The surface in question is a patch of loops and short helical stretches on thioredoxin from Arachis, around the Cys-Gly-Pro-Cys motif of its redox active site. The binder covering it is a nanobody. Every structure and every verdict on binding here is computed, and none is measured.

Target sequence: MCGTAITEINETQFNDTVLKANRSVLVEFVANWCGPCRLISPTMESLTQEYEDRLTVTKVDHDANPRLIEEYKVYELPTLIHFKNGQEVPESRRESAITKVKLKDYVDALLESISIS

Starting nanobody: QVQLVESGGGSVQAGGSLRLSCAASGTISSLYVVGWFRQAPGKEREGVAALWIEYGATYYADSVKGRFTVSLDNAKNTVYLQMNSLKPEDTALYYCAAARTSRAPGSLESLMKYWGQGTQVTVSA

Predicted complex (target, then binder):
């Protein structure tokens, strides 16, 4: 049995999947040529499974979705953005220099902030 | 300012190997990413391999995966492209390219700010 894969979404799905979601959504912007994106991919999948009950994780292909890239000013890869209540959470961006340890810390902090509301 | 100089190109029969070198002015370990691109006659330039220096992460085009390896030698301030099991379709002008920062829009090619002059690789049947 495979674990839950991170769902890839495109420009037509973004509003309903991310902005209208009733829960926190972590969006990962990636590309096929992005070496650092490949390094963190297994960790992203593991975290998605671990926090499935509290957090939705999606990914967006940078090359296939230029309107989203332009709208959210995604100039580095990978880029993680946390969305809640239809809005980008202030200071939630993490870009490029993401390690497995920093990624785990980031998600833990994000989930702690959700619990305090 | 970074100057990049490729070397190691040449002619080889199919099945052979070559190692390309990319030497940088200044410290190569201070660069964000170094990549190898190639352009065959009548074709658009394509990314072949890349090495993100700090992370050690790599990228390889599907057409070369398993045959080409990119590596860094800090002591020699040089990035290498080891090309094994060469095919006639690998014939192209090979460029080394680099960027100092991750901040660029678009593709792997558009990320690159510094380019070498290229070194010719010719693979005969």
């Amino acid at each position: 049995m495979c674990g839950t894969a991170i769902t890839e979404i495109n420009e037509t799905q973004f509003n309903d999947t991310v902005l209208k979601a009733n829960r926190s959504v972590l969006v990962e912007f990636v590309a096929n040529w992005c070496g650092p994106c490949r390094l963190i991919s297994p960790t992203m999948e593991s975290l998605t499974q671990e926090y499935e009950d509290r957090l939705t994780v999606t990914k967006v292909d940078h090359d296939a979705n230029p309107r989203l890239i332009e709208e959210y000013k995604v100039y580095e890869l990978p880029t993680l953005i946390h969305f809640k209540n239809g809005q980008e959470v202030p200071e939630s961006r993490r870009e490029s220099a993401i390690t497995k340890v920093k990624l785990k810390d980031y998600v833990d902090a994000l989930l702690e902030s959700i619990s305090i509301s | 300012q970074v100057q990049l100089v490729e070397s190691g190109g040449g002619s080889v029969q199919a099945g052979g190997s070559l190692r390309l070198s990319c030497a940088a002015s200044g410290t190569i370990s201070s660069l964000y990413v170094v990549g190898w691109f190639r352009q065959a006659p009548g074709k658009e330039r394509e990314g072949v391999a890349a090495l993100w220096i700090e992370y050690g992460a790599t990228y390889y085009a599907d057409s070369v995966k398993g045959r080409f390896t990119v590596s860094l030698d800090n002591a020699k301030n040089t990035v290498y492209l080891q090309m094994n099991s060469l095919k006639p379709e690998d014939t192209a002008l090979y460029y080394c390219a680099a960027a100092r920062t991750s901040r660029a829009p678009g593709s792997l090619e558009s990320l690159m700010k510094y380019w070498g002059q290229g070194t010719q690789v010719t693979v005969s049947a």

Residues are numbered sequentially along each chain, with no antibody numbering scheme. At the start, the nanobody's CDR2 loop lies over the target's N32 to L39 and reaches S96 and A97, while CDR3 meets the target's W33, Y75 and E76. Mutations are always in the binder, and each variant is built on the running best, initially the starting design.

## Variant 1

Problem: In CDR2, Y55 rests on the target's P36 and hydrogen-bonds to the backbone of S96 and A97, while Y59 lies against the target's N32 and W33. Does Y55R+Y59L strengthen or weaken the predicted complex?

Solution: It weakens it greatly, leaving no reliable pose. Two aromatic rings go at once and a charge arrives beside a proline, so either mutation could be responsible.

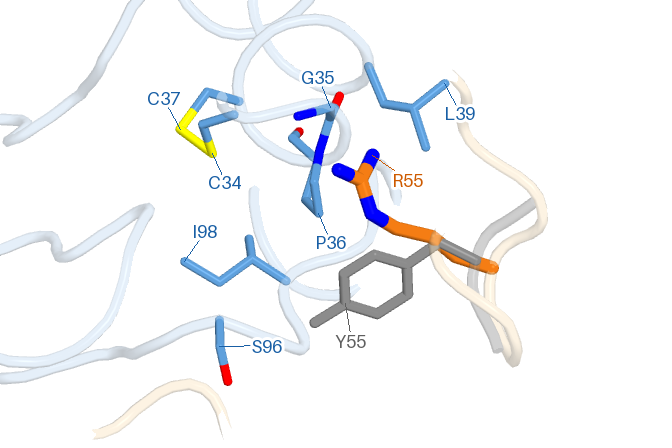
Y55R overlaid on the earlier pose near the target's P36, L39 and S96, with the old side chain gray, the new one orange and target residues blue. Dashes in these pictures mark polar contacts in a single prediction; a bond that most other predictions lack is treated as absent in the text.

## Variant 2

Problem: Y55 still sits on the target's P36. In CDR3, P105 has no lasting contact and G106 only grazes the target's W33, H62 and D63. Would Y55V+P105E+G106T hurt the binder's modelled grip?

Solution: No, it is predicted to improve it, and this becomes the running best. V55 settles against the target's L39, A97 and I98, the E105 backbone hydrogen-bonds to H62, and T106 stays peripheral. The binder's Y32 now packs on the target's A97 and bonds to its backbone, although the binder's R103 loses its salt bridge to E76. A compact valine plausibly suits this nonpolar patch, but the three mutations share the credit.

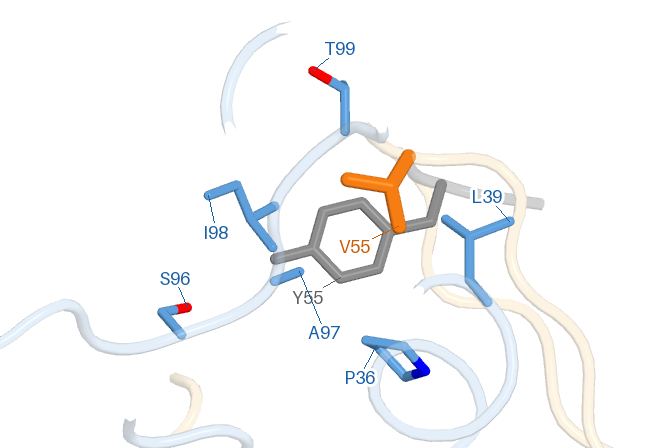
Y55V among the target's P36, L39, A97 and I98.

## Variant 3

Problem: T58 in CDR2 brushes the target's G35, Y59 packs on W33, and R103 in CDR3 leans on Y75. What consequence does T58N+Y59A+R103F have for predicted binding?

Solution: It becomes much weaker, with no dependable pose. Alanine cannot cover a tryptophan as a ring does, which is one possible cause among three.

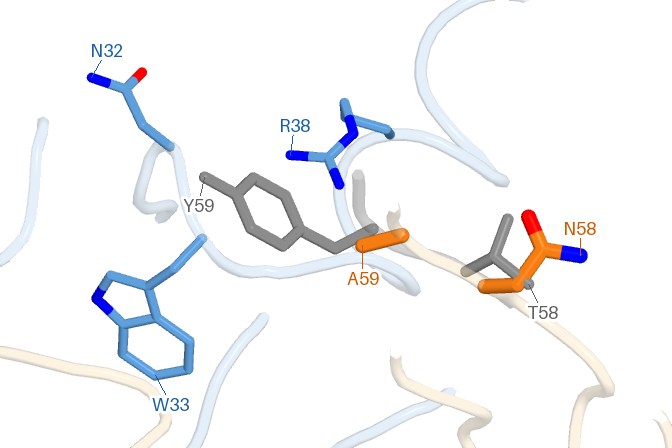
Y59A and T58N near the target's N32, W33 and R38.

## Variant 4

Problem: W52 in CDR2 spans the target's W33, C34, G35 and P36, and Y59 also touches W33. Claim: W52T+Y59F and the running best are expected to bind about equally. True or false?

Solution: False; the variant is predicted to bind far worse and cannot be placed with confidence. Y59F removes only a hydroxyl, so suspicion falls mainly on losing the broad indole that covers the active-site motif.

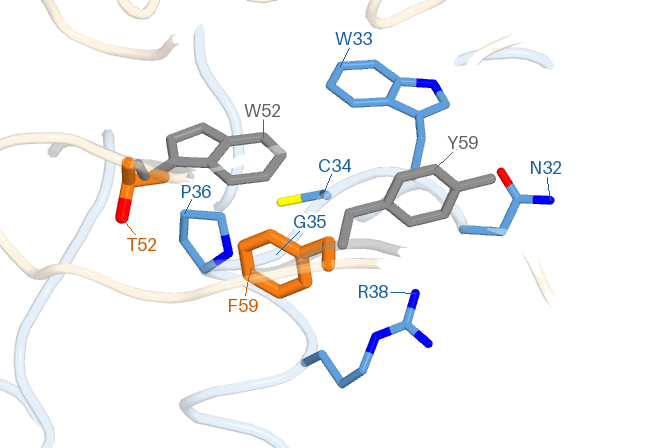
Y59F and W52T overlaid on the earlier pose, beside the target's W33, G35 and P36.

## Variant 5

Problem: W52 covers the target's W33 to P36, R103 rests on Y75, and S107 in CDR3 skims W33 and D63. Does W52Y+R103K+S107N strengthen or weaken the modelled complex?

Solution: It weakens it severely, and no trustworthy pose emerges. These mutations look conservative, yet keeping a ring at 52 and a charge at 103 is not enough here. Tryptophan's size and shape may matter, though this variant does not isolate them.

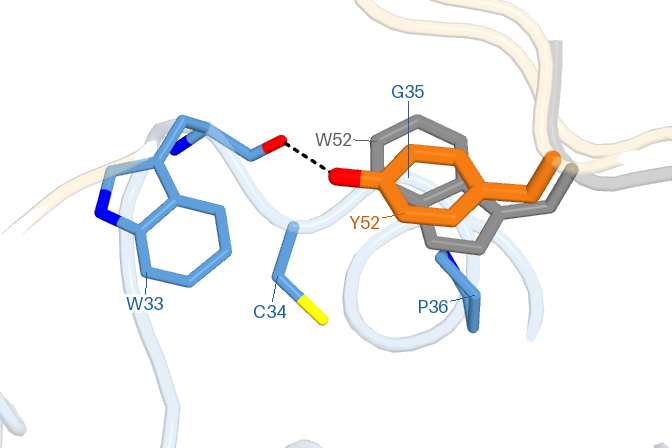
W52Y against the target's W33, C34, G35 and P36.

## Variant 6

Problem: Y59 packs on the target's W33. A104 in CDR3 touches E76 and L77 and makes a backbone-to-backbone hydrogen bond with Y75. Would Y59H+A104V hurt the predicted grip?

Solution: No, it would improve it in the model, and both mutations are carried forward. H59 keeps a ring on the target's W33, and V104 now reaches that tryptophan too while preserving the bond to Y75. The binder's Y32 gains a hydrogen bond to S96, and its framework K65 no longer sits close to the like charge of the target's R38. Fuller packing around W33 and less repulsion may both contribute.

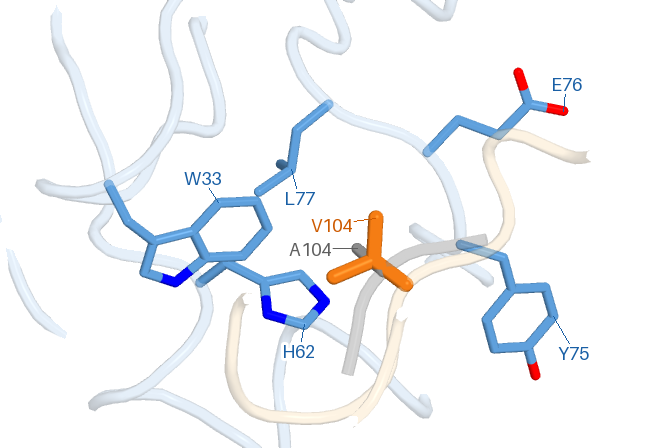
A104V beside the target's W33, Y75, E76 and L77.

## Variant 7

Problem: The binder's Y32, in CDR1, bonds to the target's S96 and packs on A97. R103 lies on Y75, and V104 touches W33 and bonds to Y75. What does Y32I+R103N+V104M do to predicted binding?

Solution: It becomes much weaker. I32 has no lasting contact, and N103 hardly reaches the target's Y75. M104 lies against H62, V74, Y75 and E76, but without the W33 contact or the backbone bond. Its new packing apparently cannot make up for these losses.

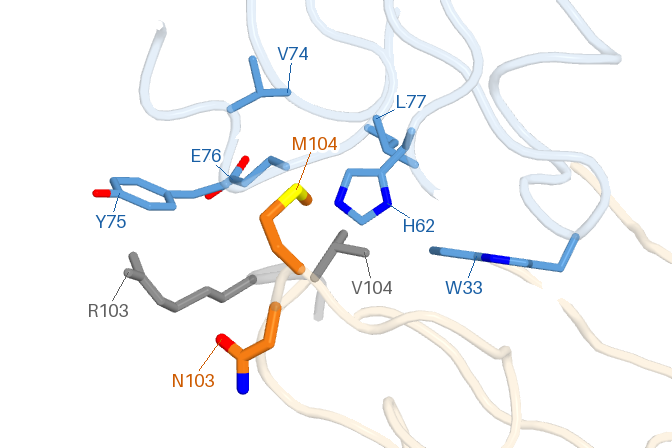
V104M and R103N near the target's W33, H62, Y75 and E76.

## Variant 8

Problem: V55 packs on the target's L39 and A97, V104 meets W33 and Y75, and E105 grazes H62. Claim: V55Y+V104A+E105P, which restores three starting residues, leaves predicted binding about equal. True or false?

Solution: False; modelled binding is far worse. Y55 lies on the target's P36 and A97, A104 keeps the backbone bond but leaves W33, and P105 makes only glancing contacts. The binder's Y32 loses S96 and A97, and R103 loses Y75. As in the starting design, Y55 coincides with a disengaged Y32, suggesting that the two tyrosines compete for room.

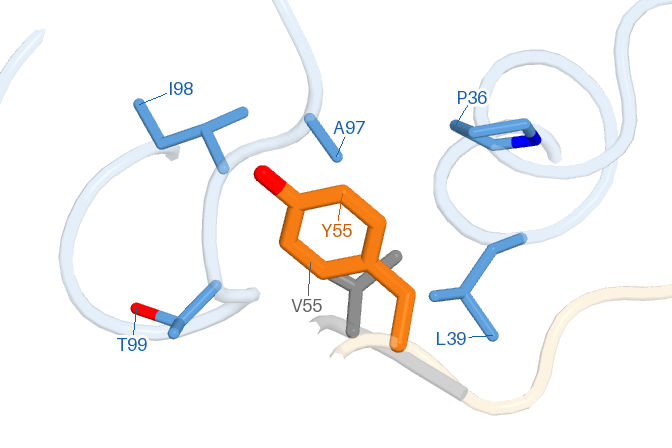
V55Y near the target's P36, L39 and A97.

## Variant 9

Problem: V55 sits against the target's L39 and A97, R103 against Y75, and S107 at the fringe of W33 and D63. Does V55L+R103N+S107D strengthen or weaken the predicted complex?

Solution: It weakens it sharply, and the pose becomes unreliable. Leucine may be too long for valine's niche, asparagine gives up arginine's reach, and aspartate brings negative charge near the target's D63. These effects cannot be separated.

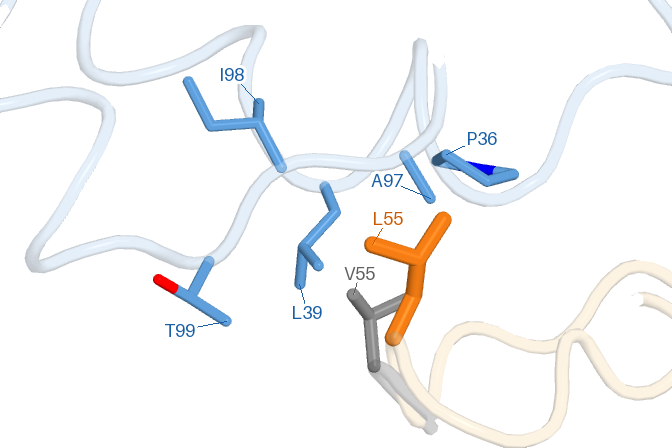
V55L overlaid on the earlier pose, near the target's L39, A97 and I98.

## Variant 10

Problem: The binder's V33 in CDR1 and T101 in CDR3 make no lasting target contact, while S102 packs on the target's E76 and hydrogen-bonds to it. Would V33A+T101N+S102A hurt the modelled grip?

Solution: No, it is expected to improve it, giving a new running best. A33 and N101 remain off the target. A102 gives up the hydrogen bond but nestles against E76 and S96, and the binder's Y32 trades its bond to S96 for packing. The contacts do not clearly explain the gain; a change in how the loops sit is possible.

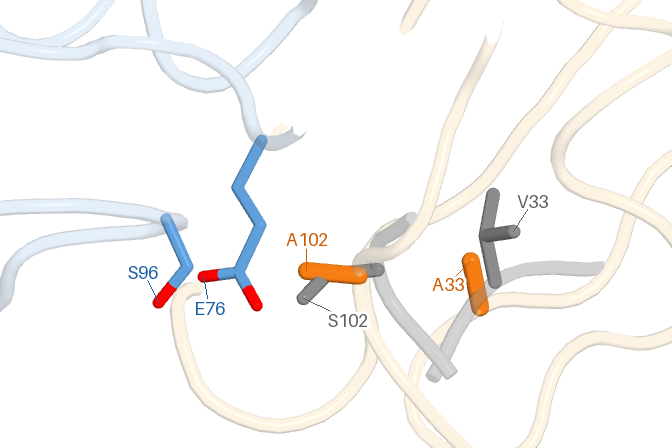
S102A and V33A, with the target's E76 and S96.

## Variant 11

Problem: The binder's Y32 packs on the target's S96 and A97 and bonds to the A97 backbone. T58 bonds through its own backbone to R38, and S107 skims W33 and D63. What consequence does Y32F+T58S+S107D have for predicted binding?

Solution: It becomes far weaker. F32 only brushes the target's S96, S58 keeps the R38 bond, and D107 just grazes W33. Other links of the running best also vanish: binder V55 to target T99, H59 to R38, and E105 to H62. The tyrosine hydroxyl probably anchors CDR1, though repulsion between D107 and the target's D63 could also contribute.

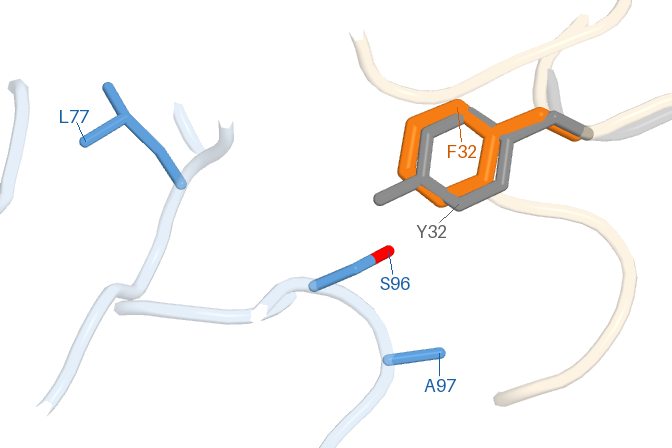
Y32F near the target's L77, S96 and A97.

## Variant 12

Problem: The binder's Y32 holds the target's S96 and A97, R103 rests on Y75, and L108 in CDR3 packs on W33. Claim: Y32W+R103K+L108E and the running best bind about equally in the model. True or false?

Solution: False; predicted binding is far worse, with no credible pose. Tryptophan lacks tyrosine's hydroxyl, and glutamate puts a charge where leucine covered the target's W33. Either could be costly, as could the lysine.

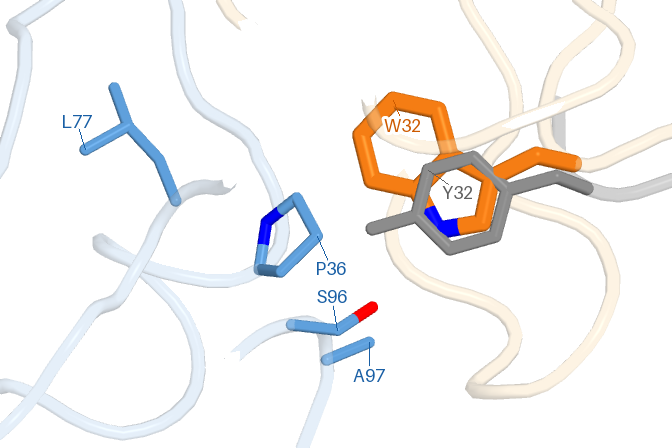
Y32W near the target's P36, S96 and A97.

## Variant 13

Problem: H59 packs on the target's W33 and hydrogen-bonds to R38, R103 leans on Y75, and the E105 backbone bonds to H62. Does H59K+R103I+E105H strengthen or weaken the computed complex?

Solution: It weakens it greatly, and no convincing pose is found. Lysine at 59 removes a ring and sets a positive charge near the target's R38, a plausible liability alongside the two CDR3 mutations.

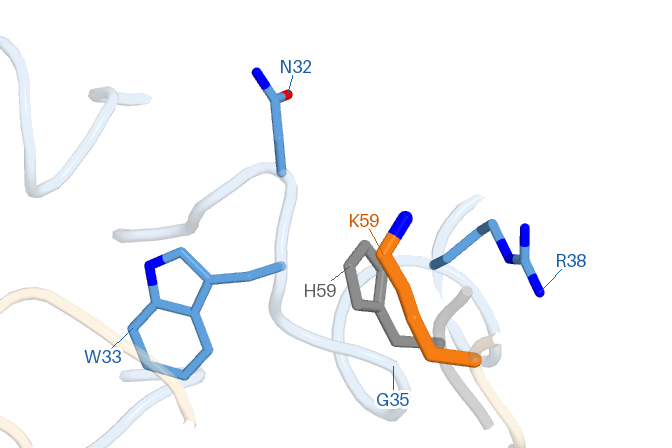
H59K beside the target's W33 and R38.

## Variant 14

Problem: H59 engages the target's W33 and R38, and R103 packs on Y75. Would H59Y+R103G hurt the predicted grip?

Solution: Yes, it would weaken modelled binding, though less drastically than the preceding variant. Y59 packs on the target's N32 and W33 without bonding to R38, and G103 scarcely touches Y75 and E76. The binder's W52 and V104 lose the target's W33, while E105 picks up W33 and the Y75 backbone. T58 loses its bond to R38, and K65 is again near that arginine. Histidine may suit R38 better than tyrosine does, while glycine may let CDR3 slip.

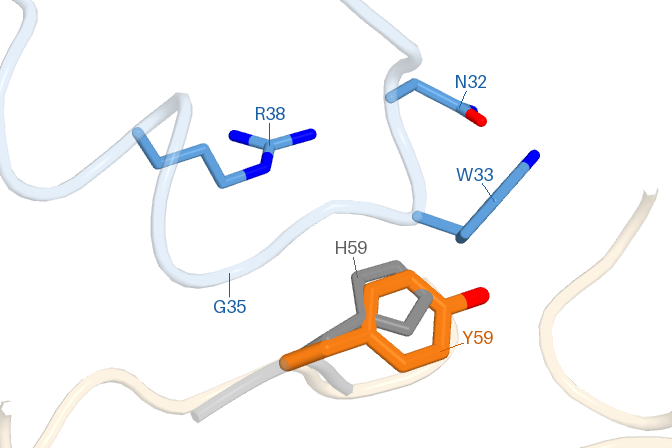
H59Y near the target's N32, W33 and R38.

## Variant 15

Problem: The T58 backbone bonds to the target's R38, and A102 sits against E76 and S96. What does T58H+A102L do to predicted binding?

Solution: It becomes much weaker. Both new residues keep those contacts, and the only loss is the packing of the binder's Y32 on the target's S96. Leucine may crowd this corner, but the contacts hardly account for so large a drop.

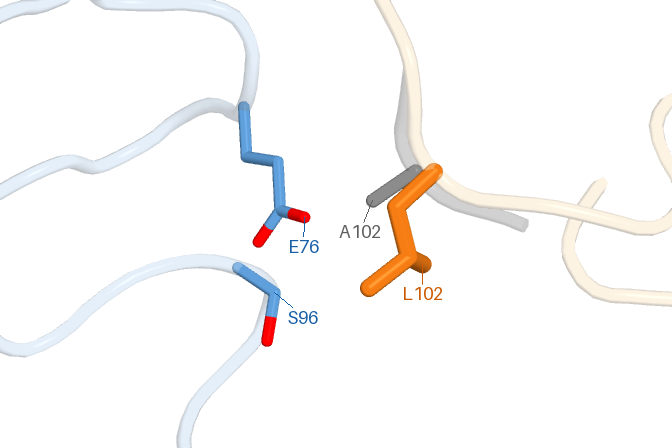
A102L beside the target's E76 and S96.

## Variant 16

Problem: E54 in CDR2 packs on the target's T99, and T58 bonds to R38. Claim: E54T+T58I and the running best are predicted to bind about equally. True or false?

Solution: False; the variant binds worse in the model. I58 retains the backbone bond, but the shorter T54 has no lasting contact. The binder's V55 also loses the target's T99, and Y32 loses A97. Glutamate's reach may help seat this edge of the interface, although T58I could share the blame.

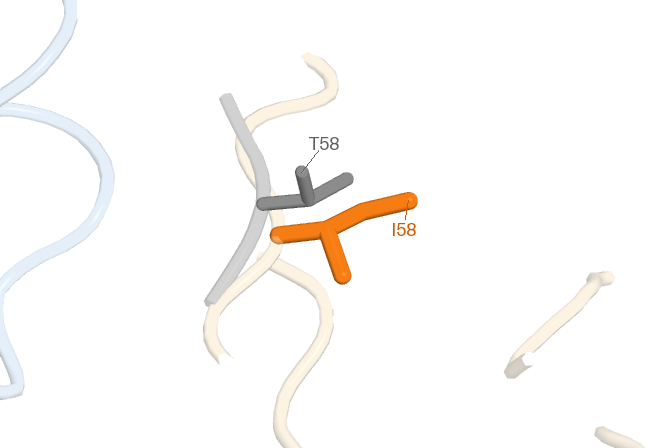
T58I, with no target residue close enough to be drawn.

## What this target wants

The overall best is variant 10, which carries V33A+Y55V+Y59H+T101N+S102A+A104V+P105E+G106T. It has a confidently modelled interface and is predicted to bind far better than the starting design.

Final nanobody: QVQLVESGGGSVQAGGSLRLSCAASGTISSLYAVGWFRQAPGKEREGVAALWIEVGATHYADSVKGRFTVSLDNAKNTVYLQMNSLKPEDTALYYCAAARNARVETSLESLMKYWGQGTQVTVSA

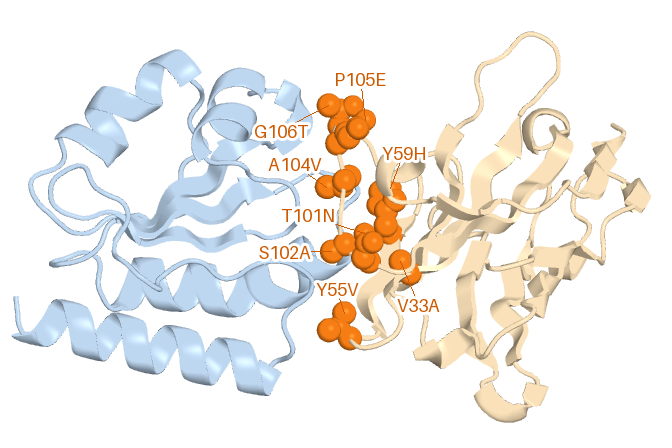
The final complex, with the target pale blue, the binder pale orange and side chains that differ from the start as orange spheres.

Every variant changes several residues, so preferences at single positions are inferences. The predictions favor enclosing the target's W33 with the binder's W52, H59, V104 and L108. Position 52 seems to need a broad tryptophan, which shares G35 and P36 with the small A57, and position 59 does best with histidine, a ring that can also bond to the target's R38.

Along the target's S96 to T99, the predictions favor tyrosine with its hydroxyl at binder position 32, a compact valine at 55 and glutamate at 54. In CDR3 they favor a small residue at 102 and arginine at 103, against the target's Y75. Backbone hydrogen bonds from the binder's T58, V104 and E105 to the target's R38, Y75 and H62 complete the interface.

The predictions argue against larger side chains at binder positions 55 and 102, methionine at 104, positive charge at 59, and acidic residues at 107 or 108. They also counsel caution over replacing the binder's Y32, W52, T58 or R103, since every variant that does so fares worse, even when the substitute looks similar.